Target, a nucleic acid-binding protein from Streptomyces (possibly a single domain of it): MATTYDFPSDLLAGQEELHQVRAELSALLKRLPWSVEPLDGFSDTAGWRKVERPASPGWTPDEQAEVEKLRQREHELAVFITGHRFWTEVTGGERVDARMKLKHADADADADADVDS

Starting binder, a 92-residue minibinder: NLFLILLNMLFLKIRIIDKNGKEKTAYVPVKNQKEAEKKAKKYAKKFAKNPKSLVASILGGGSFSIKDKKTGKNYKMEVISGSQFLDEVFFQ

The site combined a helical face of the target, bearing Arg22, Glu74 to Thr82 and Val96 to Lys103, with a loop around Trp34 to Glu37. The binder's first and third helices lay against the helical face, while its second helix and third strand met the loop. All structures and binding outcomes here were predicted, with no affinity measurements behind them. Each step mutated the running best, initially the starting binder.

Step 1 combined S57A and S83A. The binder's Ser57 had rested against target Trp34, and its Ser83 had hydrogen-bonded to target Arg22 through both side chain and backbone. The predicted effect was strongly negative, and the pair was dropped. The variant could not be placed reliably on the target. Alanine lacks serine's hydroxyl, so a weakened link to Arg22 was a plausible cause, although neither mutation was tested alone.

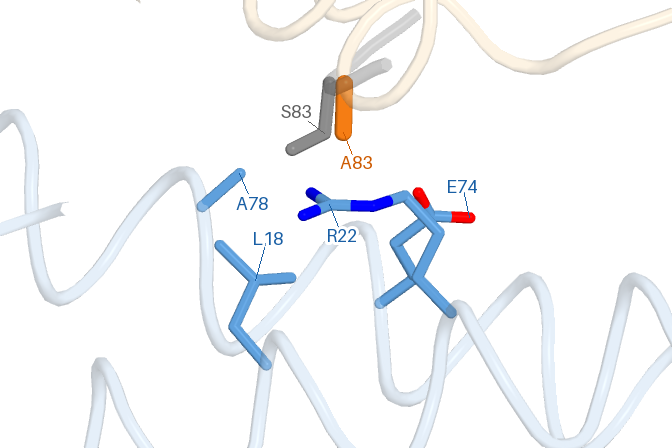
S83A near target Leu18, Arg22, Glu74 and Ala78, with the old side chain in gray, the new one in orange and target residues in blue. These views use one predicted model apiece and draw its polar contacts as dashes; the description keeps to bonds found in a majority of the models.

Step 2 introduced N8L, L54H, V55L and F91L. Binder Asn8 had hydrogen-bonded to target His75, while Leu54 and Val55 had grazed target Val51 and Glu52. Binder Phe91 had lain against target Val96 and Arg99, its backbone bonded to Lys103. This variant was predicted to bind worse and was set aside. Binder Leu8 still touched target His75 but could not hydrogen-bond through its side chain, and positions 54 and 55 offered little. Binder Leu91 kept the nonpolar contacts, yet the backbone bonds to target Lys103 and Arg22 disappeared. These losses may have outweighed new links to target Arg71 and Arg99.

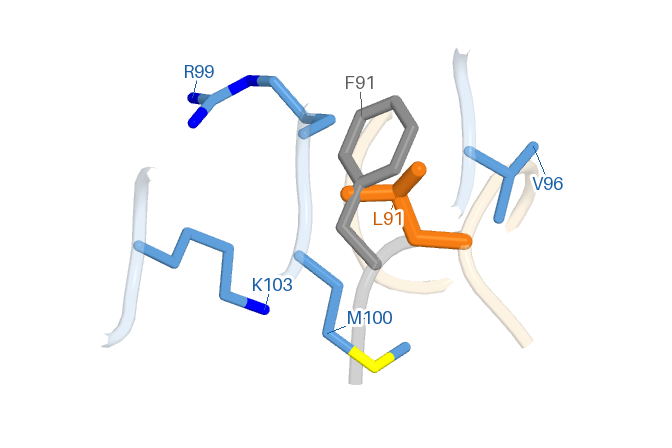
F91L beside target Val96, Arg99, Met100 and Lys103.

Step 3 paired G60D, at a glycine whose backbone had bonded to that of target Trp34, with S83D, at the serine bonded to target Arg22. The predicted effect was negative, so neither was kept. The binder shifted, and its Asp60 made no lasting contact. Its Asp83 formed salt bridges with target Arg22 and Arg99, but its Asp87 lost the bridge to Arg22. The added acid may have competed with an existing one, or the altered loop may have been responsible.

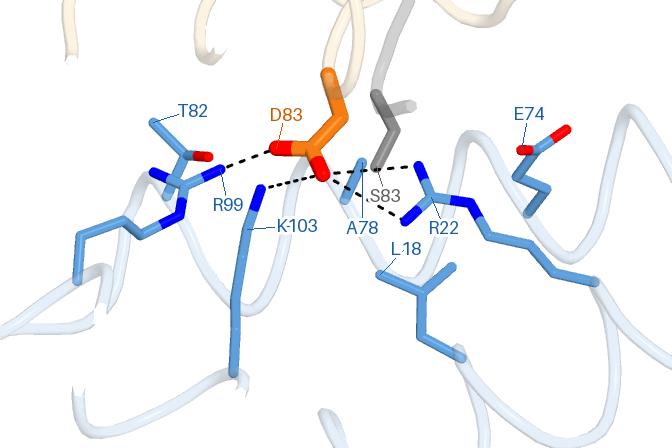
S83D with target residues including Arg22, Glu74, Arg99 and Lys103.

Step 4 made the single mutation D87K. Binder Asp87 had formed a salt bridge with target Arg22 and leaned against target Lys103. The variant was predicted to bind far worse and was discarded. No dependable bound arrangement emerged. Reversing the charge probably replaced attraction with repulsion in this basic patch.

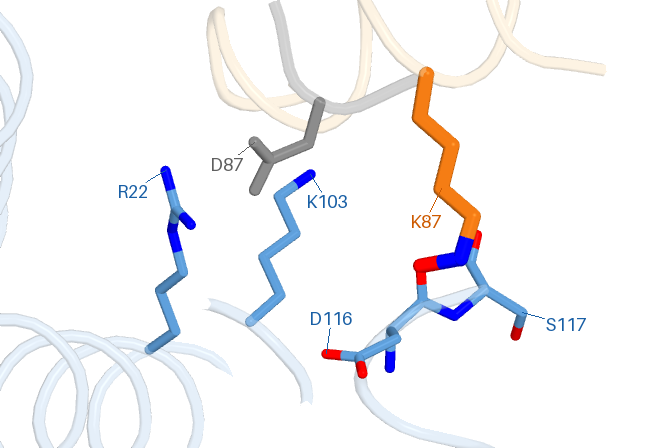
D87K with target Arg22, Lys103, Asp116 and Ser117.

In step 5, the mutations were K38R and Q84E. Binder Lys38 had lacked a persistent partner, and Gln84 had only brushed target Arg22 and Glu74. Predicted binding was essentially unchanged, and the running best stood. Binder Arg38 also found no partner, while Glu84 brought its negative charge close to target Glu74. Neither gained an evidently favorable interaction.

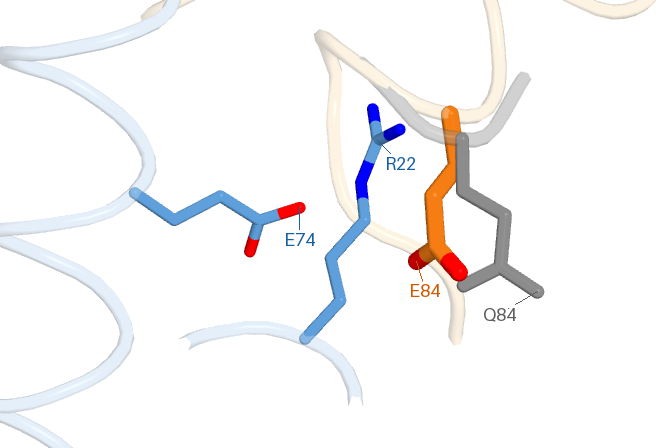
Q84E near target Arg22 and Glu74.

Step 6 introduced K41R and K69L, at binder lysines that had been in marginal contact with target Leu39 and Lys50, respectively. The predicted effect was positive, and this variant became the running best. Binder Arg41 still only skimmed target Leu39, and Leu69 held no contact. Elsewhere, binder Gln33 gained a hydrogen bond to target Arg71, Gln84 settled against target Arg22, and Asp87 added a salt bridge to target Arg99. Any benefit therefore seemed indirect, and the mutated residues' own contacts did not explain it.

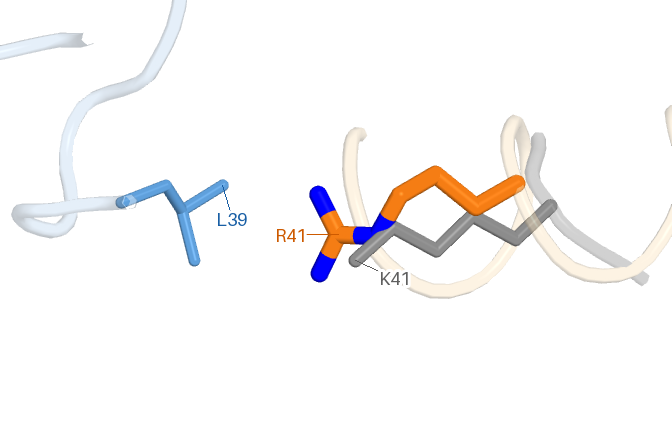
K41R beside target Leu39.

Step 7 tested L7F, where the binder's leucine had nestled against target Ala78 and Val79. The variant was predicted to bind worse, and leucine was retained. The new ring kept both contacts and reached target His75, but neighboring binder Asn8 lost its hold on that histidine, including the hydrogen bond. The bulkier side chain probably crowded out a useful polar interaction.

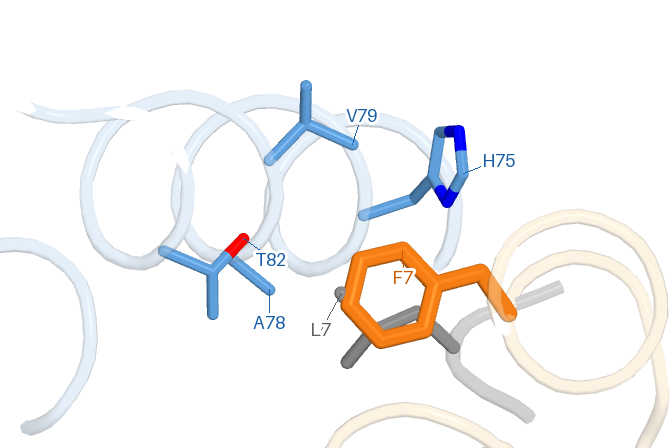
L7F against target His75, Ala78, Val79 and Thr82.

Step 8 brought together E37L, G62F, D87Y and F90Y. Binder Glu37 had hydrogen-bonded to target Ser35 and the backbone of Val36, and Asp87 had bridged target Arg22 and Arg99. Binder Gly62 and Phe90 had lightly touched target Trp34 and Val96, respectively. The predicted effect was severely negative, and all four were abandoned. The modelled complex was too uncertain for contacts to be assigned. Removing two well-connected carboxylates was a likely cause, consistent with step 4, although the added bulk could also have contributed.

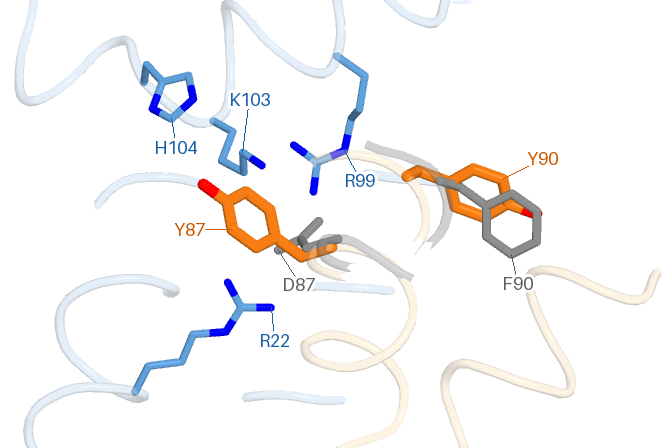
D87Y and F90Y, overlaid on the earlier design's pose, with target Arg22, Arg99, Lys103 and His104.

Step 9 revisited K38R and Q84E alongside G60P and L86I. In the running best, binder Lys38 had grazed target Glu37, and Gly60 had loosely contacted target Leu29, Leu32 and Trp34. Binder Gln84 had rested on target Arg22, while Leu86 had no regular partner. The combination was predicted to bind better, and all four were carried forward. Binder Arg38 and Arg41 now both formed salt bridges with target Glu37, and Pro60 sat against target Lys30. Binder Glu84 again lay near the like-charged target Glu74, and Ile86 stayed unengaged. The salt bridges and a stiffer loop may have helped, but K38R and Q84E had been neutral in step 5, and no single mutation could be credited.

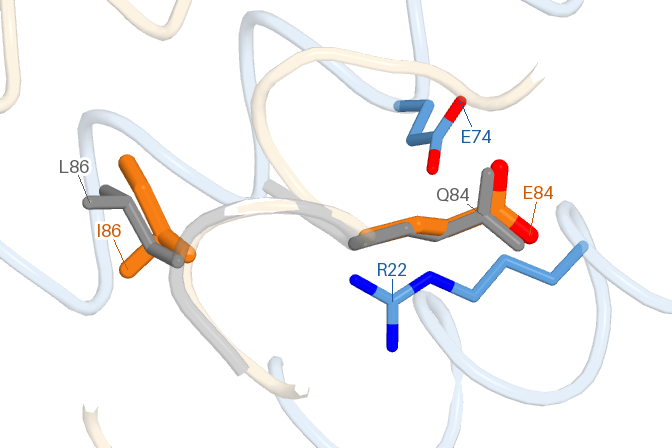
Q84E and L86I with target Arg22 and Glu74.

Step 10 combined E37M and F90A. Binder Glu37 had fitted against target Ser35 and Val36, hydrogen-bonding to both, whereas Phe90 had just reached target Val96. Binding was predicted to be much worse, and the pair was not kept. Binder Met37 lay against target Trp34 without those bonds, and Ala90 remained peripheral. The backbones of binder Phe91 and Gln92 also let go of target Lys103. As in step 8, a nonpolar residue seemed a poor substitute for the glutamate, but position 90 had changed both times too.

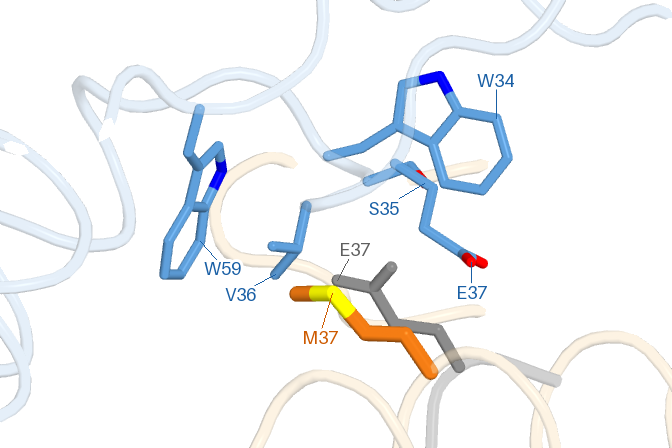
E37M with target Trp34, Ser35, Val36, Glu37 and Trp59.

Step 11 made I58L, at a binder isoleucine lying against target Trp34 and Arg53. The predicted effect was neutral, so isoleucine stayed. Leucine preserved both contacts and added target Pro54, while binder Glu37 lost its bond to target Ser35. The position apparently accepted either isomer.

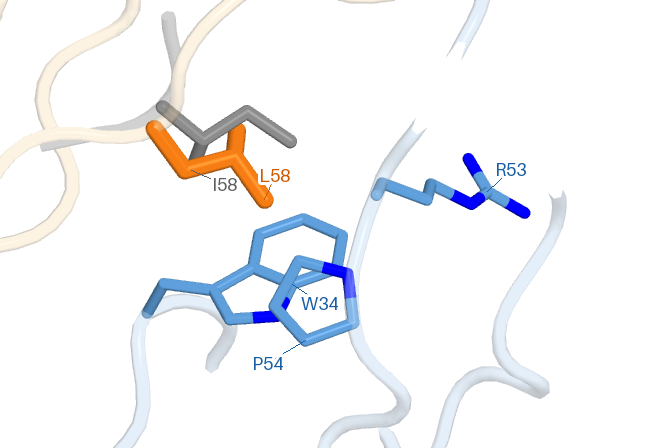
I58L against target Trp34, Arg53 and Pro54.

Step 12 introduced V79L in the binder's fifth strand, where valine had made only glancing contact with target Arg71. The variant was predicted to bind about as well and was not adopted. Leucine engaged that arginine no more closely. Binder Leu7 gained contact with target Thr82 while Leu10 lost target Arg71, changes that may have offset each other.

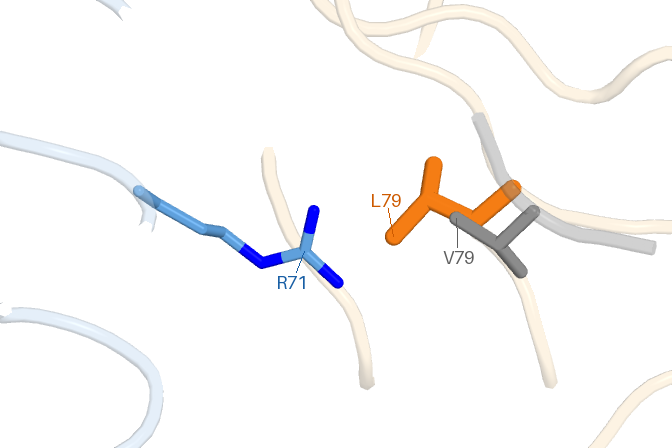
V79L near target Arg71.

In step 13, F3H replaced a binder phenylalanine that had leaned on target Thr82. Predicted binding changed little, and phenylalanine remained. The smaller, more polar histidine scarcely reached the threonine, suggesting that this contact contributed little.

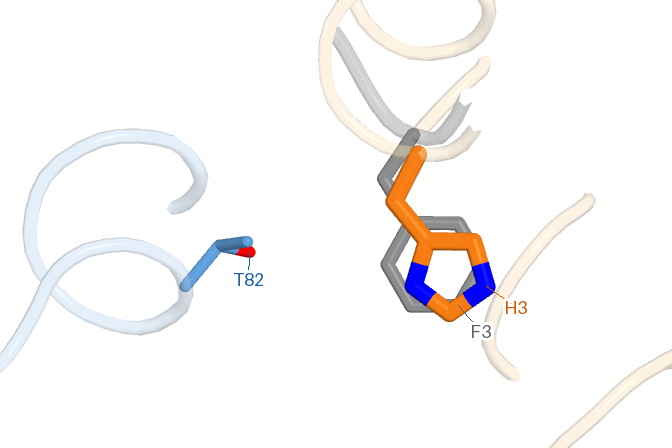
F3H beside target Thr82.

Step 14 paired K34E with G62K. Binder Lys34 had lain along target Val36 and Glu37, and Gly62 had shared a backbone hydrogen bond with target Trp34. The predicted effect was negative, and both were dropped. The binder moved, leaving its Glu34 without a stable partner. Its Lys62 bonded to the backbones of target Leu29 and Leu32 and touched Trp34, but the earlier backbone pairing was gone. Repulsion from target Glu37, or a side chain where only glycine fitted, could have accounted for the result.

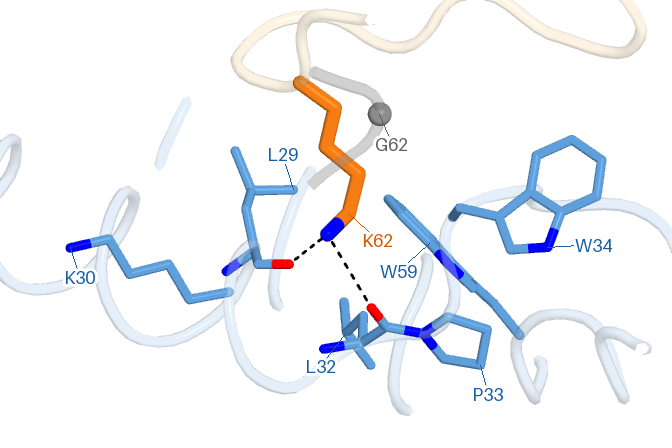
G62K among target residues including Leu29, Leu32, Pro33 and Trp34.

Step 15 tested Q33S. The binder's glutamine had contacted target Val36 and Trp59 and hydrogen-bonded to target Arg71. The variant was predicted to bind far worse and was rejected. Serine retained only a faint contact with Val36, and binder Glu37 also stopped resting against that valine. Although still polar, serine was probably too short to span these partners.

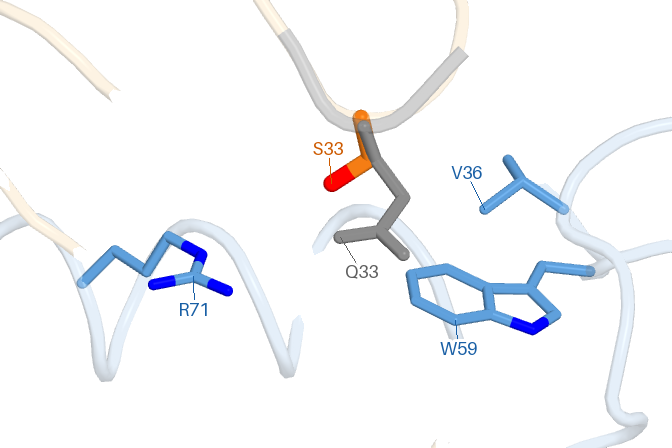
Q33S with target Val36, Trp59 and Arg71.

Step 16 made V79I, returning to the binder valine at the fringe of target Arg71. The predicted effect was positive, and the variant became the running best. Isoleucine made no sustained target contact, although binder Leu4 now met target Val79. The direct contacts did not explain the gain. Since leucine had been neutral here, a larger side chain that kept valine's strand-favoring beta branch may have supported the binder's own fold.

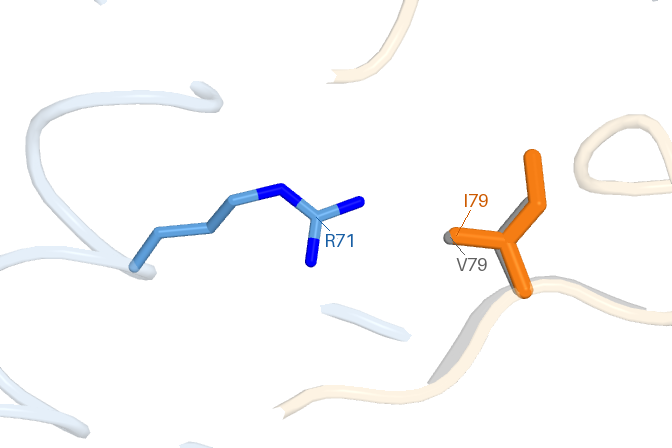
V79I near target Arg71.

The overall best design carried K38R, K41R, G60P, K69L, V79I, Q84E and L86I, and was predicted to bind far better than the starting binder, with a confidently modelled interface.

Final binder: NLFLILLNMLFLKIRIIDKNGKEKTAYVPVKNQKEAERKARKYAKKFAKNPKSLVASILPGGSFSIKDLKTGKNYKMEIISGSEFIDEVFFQ

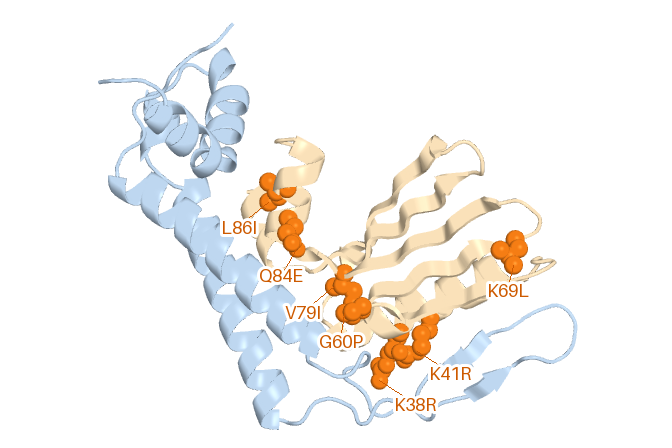
The final complex, with the target in pale blue, the binder in pale orange and side chains differing from the start as orange spheres.

Overall, the predictions most clearly favored two binder residues: an acidic Asp87 facing target Arg22 and Lys103, and a long, polar Gln33 reaching target Val36, Trp59 and Arg71. They also favored an aliphatic Leu7 against target Ala78 and Val79, leaving room for binder Asn8 to bond to target His75. Isoleucine was preferred at binder position 79, while positions 3 and 58 tolerated the substitutions tried.

Less certainly, because the evidence came from combined mutations, the predictions favored binder Glu37 bonded to the target's Ser35 and Val36, and basic residues at binder positions 34, 38 and 41 around target Glu37. The same caution applied to binder Ser83 at target Arg22, Phe91 at target Val96 and Arg99, Pro60 at target Lys30, and Gly62 beside target Trp34. The changes to avoid on the binder were a positive charge at position 87, a short side chain at 33, an aromatic ring at 7 and, probably, any exchange of established hydrogen bonds for nonpolar contact.